# Editing a minibinder against a heme NO-binding domain protein

The target is a heme NO-binding domain-containing protein from Myxococcota.

Target sequence: MSVQISNPAARGMAFLGVFKSLREELGPERLAAYLRGWGPELAELSALRLTRTEWYGYPAFAQLLAGAERDLGDGSGALCRRLGGAAAKRDLGGAFAVLKLLASPQHLIGAAERVWPRYYRDAGRMEAVSTRPTHTVLRIHEFPAMVPEHCRMMEGWMIAAMGVLGATVSPGARETTCMKHGPYHEFTCTWTR

Starting binder: MSRRDQIRRVLDAADAGDDAASAAGLRALLRDVARDHGVELPDDAGLSPDELEFFHQIAVDILRVVSADLVAADDRRRGRRR

Here is the predicted structure of the unmutated complex.
């Protein structure tokens, strides 16, 4: 049995990536001060010995993102978009700059259904609904627990990941509906290479 | 060896559960591509073993789509059914 499994779950790498990105934005002293001010729900996270490959409860991940946006952001979601972009650049690495010589943004979109479960487990199902050289629609089904801050993180991740593969997303990746108001979470973006 | 063959070897090793061979193959592939295009391959400085494993998993996911496209393009060129 894996450590601290709950349904749904986020991979420890997602948590650690958020901490690393916050450290880059704040510096080590401000991050440490911020972490000392955590409430009980986030204090549980600091007590865990997070590892990149294990699975942890999604509510804790959602609370981490919501807390960061509330305490360190301006409430617009811009911080969480930056956190998502930083994660994509880190996860795809500098060596991925060479990957754009082998792979295209369409290949990343075509891989989306396999990539989603690398980050989140029991968190619905990713679908690439349509894709063209300039336009993409992605949907996440059966994940009502997905919080708005995570949706902002997803938008940022999409922009940055497409950028690593040589695409320019304009005007941006945008959630067009969510399960609070519709049958799924849907994200659209227009891009060029 | 062709890029298609190098990609297939990475994917075959991953499918066989030989993650070390798959990751080594991926590194060799990226190094060869970088050399062929006259670009420098960034080193792994700052990445932990777990970060490299996650990178490898994502790269394999993408390369599966690349491989499928290369096969489909080859089939169209030769007029074969898929």
């Amino acid at each position: 049995m894996s450590v601290q499994i709950s349904n749904p779950a986020a991979r420890g790498m997602a948590f650690l990536g958020v901490f690393k990105s916050l450290r880059e934005e704040l510096g080590p002293e401000r991050l440490a001060a911020y972490l000392r001010g955590w409430g009980p729900e986030l204090a549980e996270l600091s007590a865990l010995r997070l590892t990149r490959t294990e699975w942890y409860g999604y509510p804790a991940f959602a609370q981490l993102l919501a807390g960061a946006e509330r305490d360190l952001g301006d409430g617009s979601g811009a911080l969480c978009r930056r956190l998502g972009g930083a994660a994509a650049k880190r996860d795809l690495g500098g060596a991925f700059a060479v990957l754009k010589l082998l792979a295209s943004p369409q290949h990343l979109i075509g891989a989306a259904e396999r990539v989603w479960p690398r980050y989140y487990r029991d968190a619905g199902r990713m679908e690439a609904v349509s894709t063209r050289p300039t336009h993409t629609v992605l949907r996440i089904h059966e994940f009502p627990a997905m919080v708005p801050e995570h949706c902002r993180m997803m938008e940022g991740w999409m922009i940055a990941a497409m950028g690593v593969l040589g695409a320019t997303v304009s005007p941006g990746a945008r959630e067009t509906t969510c399960m609070k108001h519709g049958p799924y979470h849907e994200f659209t973006c227009t891009w060029t290479r | 060896m062709s890029r298609r063959d190098q990609i297939r070897r990475v994917l075959d090793a991953a499918d066989a559960g030989d993650d070390a061979a798959s990751a080594a193959g991926l590194r060799a592939l990226l190094r060869d591509v970088a050399r062929d295009h006259g670009v420098e391959l960034p080193d792994d400085a700052g990445l932990s073993p777990d970060e490299l494993e996650f990178f490898h998993q994502i790269a394999v996911d993408i390369l599966r789509v690349v491989s499928a496209d290369l096969v489909a393009a080859d089939d169209r060129r030769r007029g074969r059914r898929r």

All structures and binding effects here come from computation rather than measurement.

## Design 1

The short version for p.Val33Ala, p.Glu51Asp, p.Asp61Phe and p.Asp69Leu: predicted binding is worse than for the starting binder, which remains the current lead. On helix 3, Phe61 lies against target Gly110 and Arg114 but forfeits the aspartate's salt bridge to target Arg118. Leu69 cannot keep the hydrogen bond to target His107, and Ala33 on helix 2 only grazes the hydrophobic patch that valine filled. These losses plausibly outweigh new salt bridges from binder Asp50 and Asp51 to target Arg118.

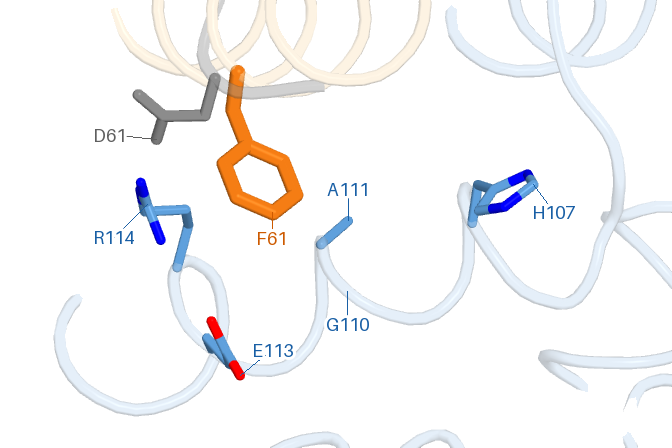
The p.Asp61Phe edit near target Gly110 and Arg114, with the old side chain gray, the new one orange and target residues blue. Only one of the repeated predictions is pictured each time, with dashes for its possible hydrogen bonds; a bond that most other predictions lack is treated as absent in the text.

## Design 2

If we introduce p.Leu29Lys, p.Leu41Val, p.Glu51Arg and p.Phe54Tyr, we expect much looser binding. Binder Glu51 paired with target Arg52; arginine instead brings positive charge near target Lys20 and Arg90, probably a poor fit despite a backbone hydrogen bond. Lys29 leaves target Leu102, the shorter Val41 in the loop lets go of target Val98, and Tyr54 no longer rests on target Asp91 or Arg118.

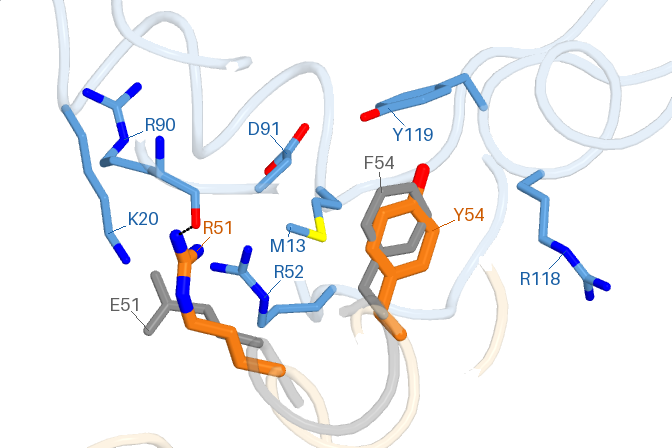
The p.Phe54Tyr and p.Glu51Arg edits among target Met13, Lys20, Arg52, Arg90 and Tyr119.

## Design 3

Under p.Phe54Leu and p.Asp75Arg, the modelled interface becomes stronger, and this design is now the current lead. Binder Phe54 sat among target Met13, Asp91, Arg118 and Tyr119, whereas leucine touches target Arg11 and Met13. Position 75, further along helix 3, makes no lasting contact with either side chain. The contacts do not explain the gain.

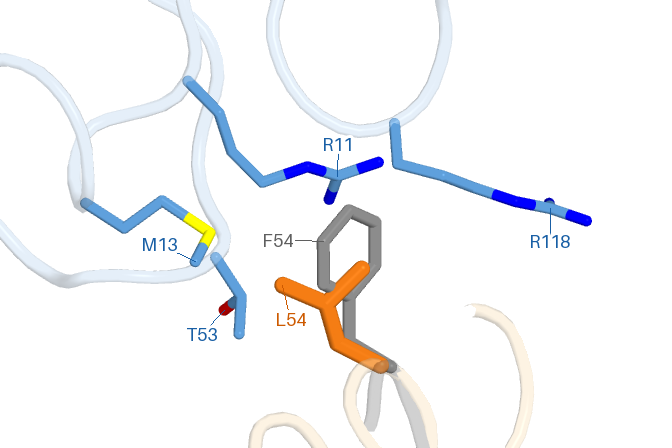
The p.Phe54Leu edit beside target Arg11 and Met13.

## Design 4

For the p.Val39Ile and p.Asp69Glu variant, predicted binding strength holds about level, so the current lead stays. The longer Glu69 keeps the hydrogen bond to target His107 and adds bonds to target Ser104. Loop position 39 remains peripheral. Binder Leu29, Ala34 and Ile62 each lose some hydrophobic contact, perhaps offsetting the polar gains.

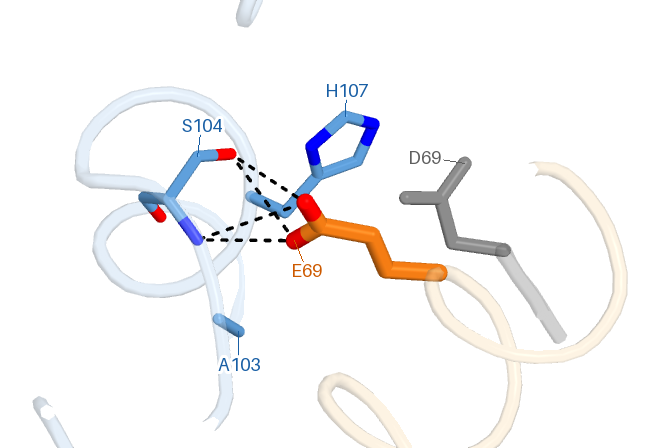
The p.Asp69Glu edit with target Ala103, Ser104 and His107.

## Design 5

Re: p.Phe55Tyr and p.Leu63Phe on this binder, the prediction is far looser binding. Both lie on helix 3. Phe55 covered target Ala95 and Phe96, but tyrosine leaves them and only brushes target Met13 and Arg52. Phe63 hardly reaches target Leu99, which leucine sat against. Larger side chains here give less hydrophobic contact, a likely source of the loss.

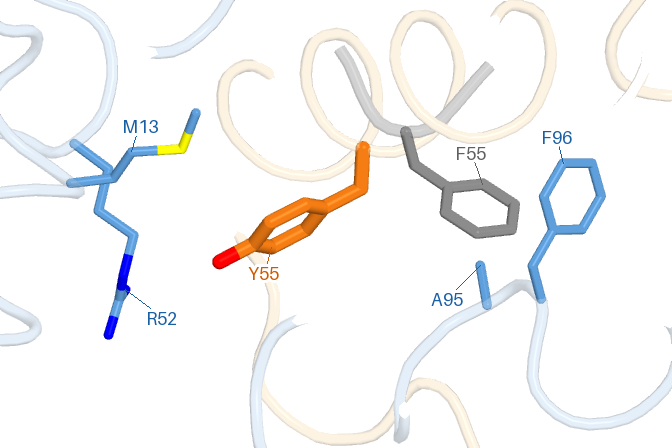
The p.Phe55Tyr edit with target Met13, Arg52, Ala95 and Phe96.

## Design 6

The way I read the prediction, p.Ile58Ser with p.Arg64Pro is a large loss for binding. Binder Ile58 nestled against target Phe96, Arg118 and Tyr119, a space that small, polar serine cannot fill. Pro64 removes a like-charge encounter with target Arg114, but also the contact itself, and proline tends to disrupt helices. Either edit could explain why the binder shifts on the target.

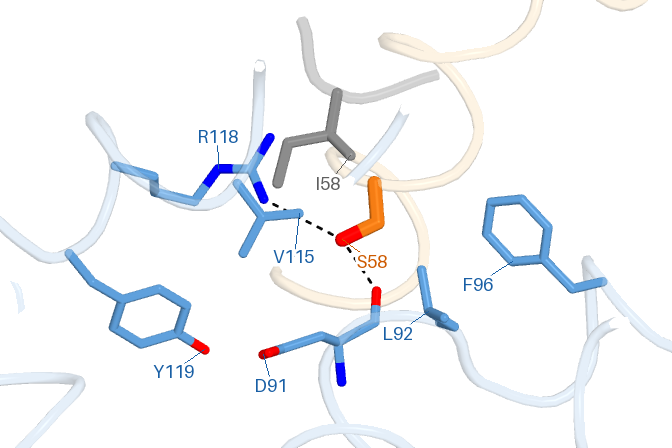
The p.Ile58Ser edit facing target Phe96, Val115, Arg118 and Tyr119.

## Design 7

The short version for p.Leu29Phe, p.Leu54Ile, p.Phe55Gln and p.Arg64Phe: likely worse binding. Phe29 and Phe64 keep their predecessors' partners, target Leu102 and Arg114. Ile54 moves from target Arg11 and Met13 to Asp91, while Gln55 trades contact with target Ala95 and Phe96 for a hydrogen bond to the backbone of target Arg90. Uncovering that hydrophobic surface may be the cost.

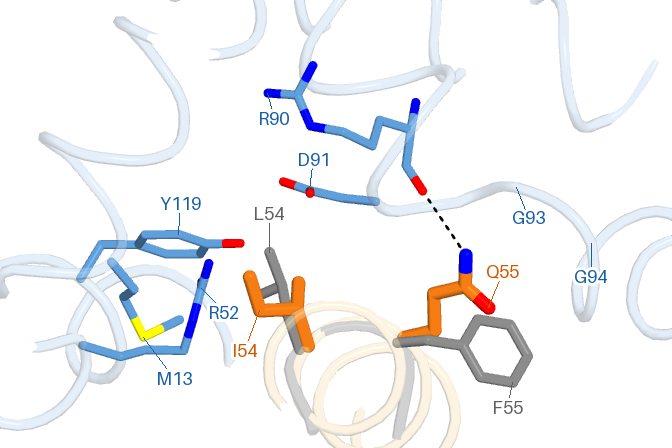
The p.Phe55Gln and p.Leu54Ile edits near target Met13, Arg90 and Asp91.

## Design 8

If we introduce p.Glu51Gln, p.Leu54Phe, p.Phe55Arg and p.Gln57Glu, the model shows tighter binding. This design becomes the current lead, carrying Arg75 forward.

The restored Phe54 returns to target Met13, Asp91, Arg118 and Tyr119. Arg55 still lies against target Phe96 and also hydrogen-bonds to the backbone of target Arg90 and Gly93, a suitable job for a long side chain with a polar tip. Glu57 turns a hydrogen bond with target Arg118 into a salt bridge, while Gln51 touches target Arg52 without the former charge pairing. No single edit can take the credit.

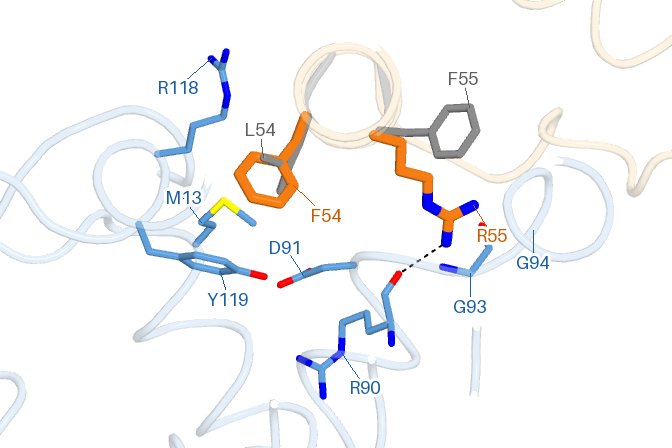
The p.Leu54Phe and p.Phe55Arg edits among target Met13, Arg90, Gly93, Arg118 and Tyr119.

## Design 9

Under p.Asp50Asn and p.Asp61Gly, the predicted interface becomes much weaker. Binder Asp61 lay against target Arg114 and Val115 and paired with Arg118. Glycine offers neither bulk nor charge, and may loosen the helix. Asn50 keeps target Arg52 but loses Thr53. Removing acids from beside the target's arginines is a plausible cause.

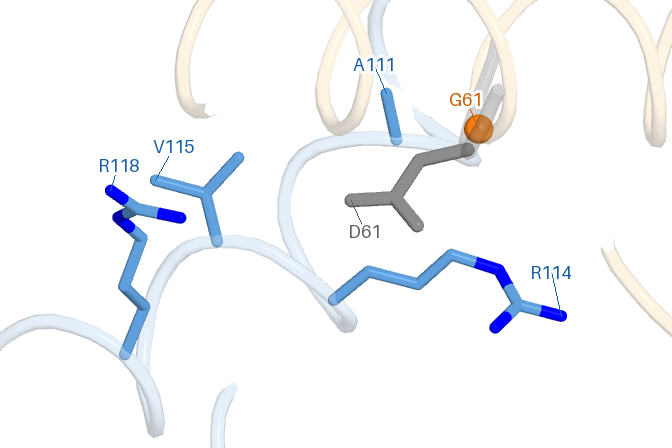
The p.Asp61Gly edit opposite target Arg114, Val115 and Arg118.

## Design 10

For the p.Ala59Ile and p.Val66Leu variant, computed binding strength is roughly unchanged, and the current lead stands. On helix 3, Ile59 settles against target Phe96 and Leu99, which alanine scarcely reached. Leu66 swaps target Ala103 for Leu102 and keeps His107. The bulk seems tolerated, but losses elsewhere, including binder Arg55's hydrogen bond to target Arg90, may cancel any benefit.

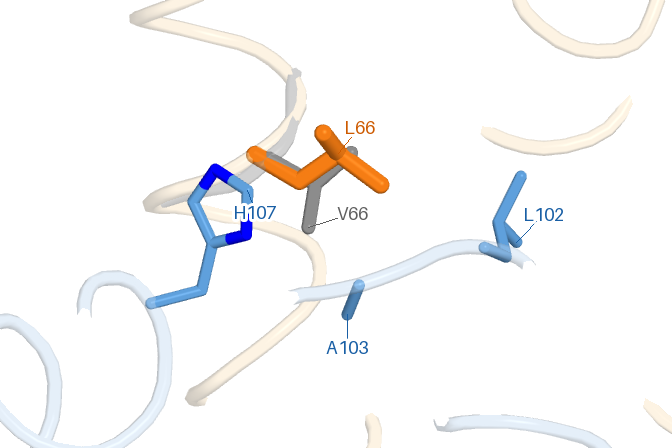
The p.Val66Leu edit beside target Leu102, Ala103 and His107.

## Design 11

Re: p.Arg3Glu, p.Pro42Glu, p.Asp50Ser and p.Arg55Glu, this binder is expected to hold the target far more loosely. Glu55 cannot donate hydrogen bonds to backbone carbonyls as arginine did, and it also leaves target Phe96. Ser50 abandons target Arg52 and Thr53, and Glu42 in the loop draws back from target Gly94. Closer contact between Glu3 on helix 1 and target Leu102 apparently does not compensate.

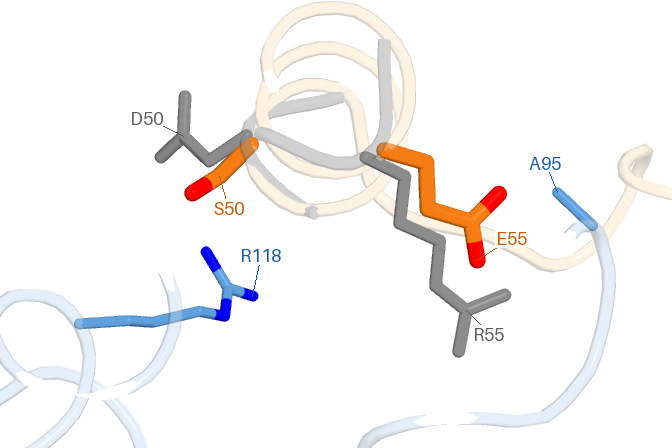
The p.Arg55Glu and p.Asp50Ser edits with target Ala95 and Arg118.

## Design 12

As I read the model, p.Asp61Trp with p.Val65Ser is a heavy loss for binding. Tryptophan spreads over target Gly110, Ala111 and Arg114 but gives up the salt bridge to Arg118, suggesting that bulk cannot stand in for charge. Ser65 keeps only target His107, where valine also covered Gly110 and Ala111. Binder Phe54 loses target Met13 and Tyr119 as well.

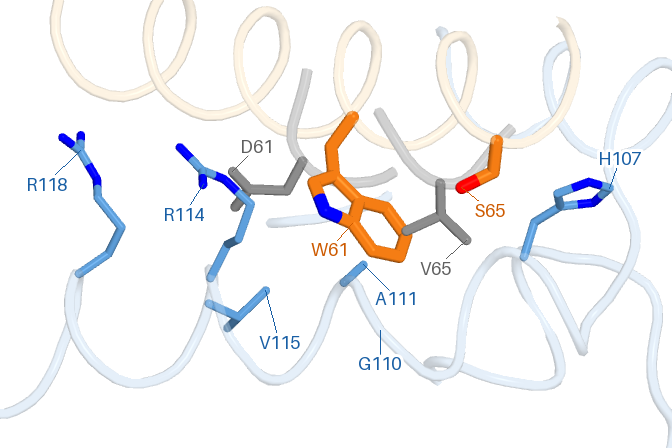
The p.Asp61Trp and p.Val65Ser edits along target His107, Gly110, Ala111 and Arg114.

## Design 13

The short version for p.Leu30Met, p.Arg55Phe, p.Asp61Ala and p.Ile62Pro: likely much worse binding. Ala61 loses the aspartate's contacts, and Pro62 keeps target Leu108 but not His107, while probably straining helix 3. Met30 on helix 2 exchanges target Leu99 for Ala95. Phe55 trades backbone hydrogen bonds for contact with target Ala95, Phe96 and Leu99. Since the starting binder accommodates that ring, positions 61 and 62 are likelier culprits.

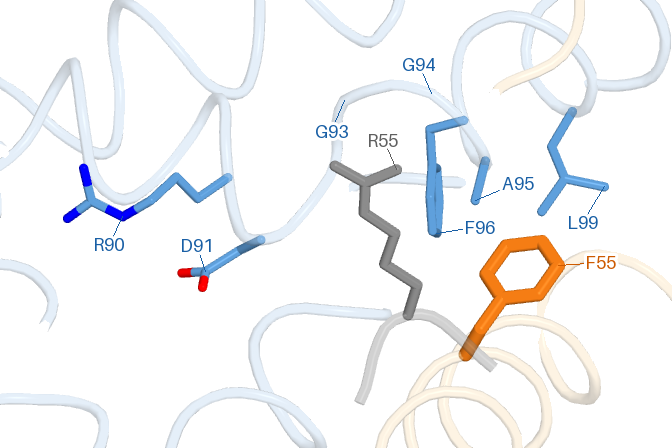
The p.Arg55Phe edit near target Gly93, Ala95, Phe96 and Leu99.

## Design 14

If we introduce p.Arg55Gln and p.Glu57Gln, we see about steady predicted binding, leaving the current lead in place. Gln55 loses the bond to target Arg90 but retains both the backbone hydrogen bond to target Gly93 and contact with Phe96, which it lacked in Design 7. Gln57 touches target Arg118 without a salt bridge. These two charges therefore seem dispensable, at least when removed together.

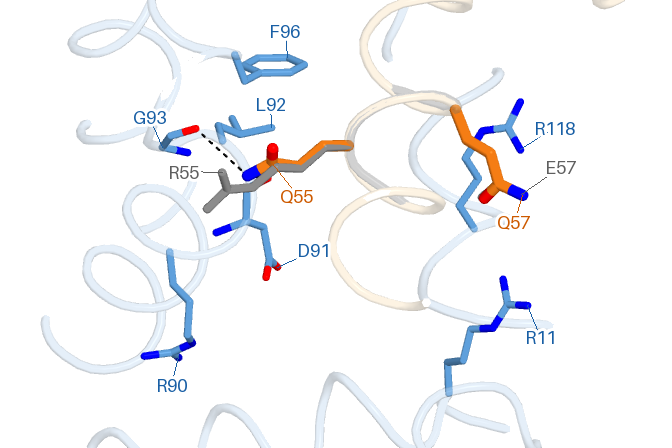
The p.Arg55Gln and p.Glu57Gln edits with target Gly93, Phe96 and Arg118.

## Design 15

Under p.Ala34Tyr, p.Pro42His, p.Arg55Tyr and p.Arg64Trp, the computed interface becomes far weaker. Tyr34 and Trp64 add bulk without new partners, staying on target Val98 and Arg114. Tyr55 keeps target Phe96 and the backbone bond to Arg90 but loses Gly93, as His42 loses target Gly94. Binder Leu41 also leaves target Ala95 and Val98, and Glu57 loses its salt bridge, hinting that the rings disturb the wider fit.

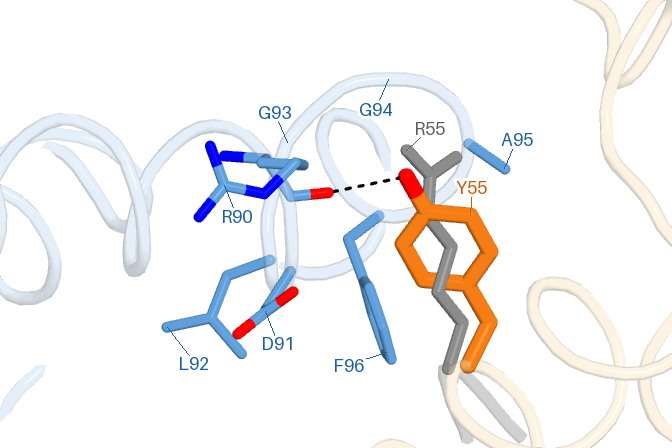
The p.Arg55Tyr edit near target Arg90, Asp91, Gly93 and Phe96.

## Design 16

For the p.Phe54Tyr and p.Glu57Asp variant, predicted binding strength shrinks. Tyr54 keeps the phenylalanine's partners and adds a hydrogen bond to target Tyr119, while Asp57 still pairs with target Arg118. The contacts offer no clear reason for the decline, though burying a hydroxyl or shortening the acid could carry a cost.

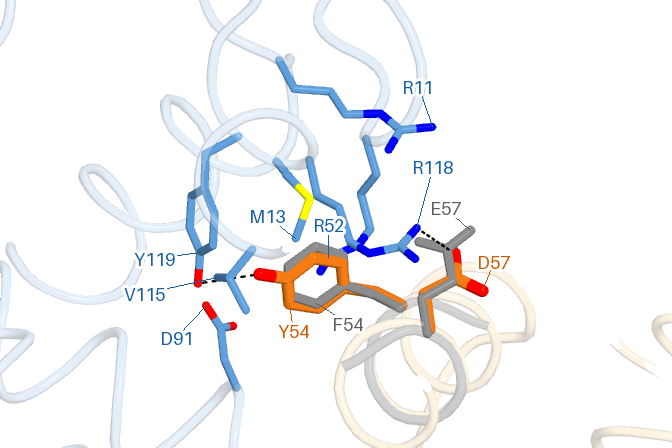
The p.Phe54Tyr and p.Glu57Asp edits beside target Met13, Arg118 and Tyr119.

## What this target wants

Design 8 is the best overall, with a confidently modelled interface and far better predicted binding than the start. It carries p.Glu51Gln, p.Phe55Arg, p.Gln57Glu and p.Asp75Arg.

Final binder: MSRRDQIRRVLDAADAGDDAASAAGLRALLRDVARDHGVELPDDAGLSPDQLEFRHEIAVDILRVVSADLVAADRRRRGRRR

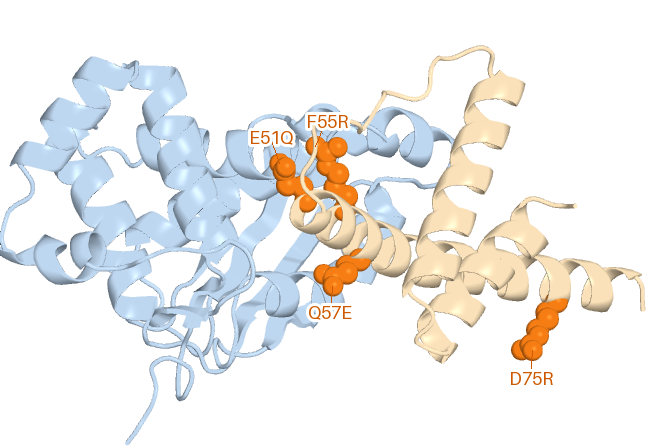
The final complex, with the target pale blue, the binder pale orange and side chains that differ from the start as orange spheres.

Every design combines edits, so preferences at single positions are inferences. The predictions favor a hydrophobic face on helix 3: binder Ile58 against target Leu92, Phe96 and Val115, with Ile62, Leu63, Val65 and Val66 covering the stretch from target Leu99 to Ala111. Binder Leu29, Leu30, Val33 and Leu41 extend this over target Ala95 to Leu102. Position 54 suits phenylalanine or leucine near target Met13.

They also favor specific polar partners. Binder Asp61 pairs with target Arg118, and every design replacing it fares worse. Position 55 does best with arginine or glutamine that touches target Phe96 while hydrogen-bonding to the nearby backbone. Glutamate or glutamine serves at 57, aspartate at 50 sits by target Arg52, and either acid at 69 bonds to target His107.

The predictions disfavor designs with proline in helix 3, serine at 58 or 65, tyrosine at 54 or 55, arginine at 51 or glutamate at 55. Added bulk or an extra hydrogen bond does not by itself improve predicted binding.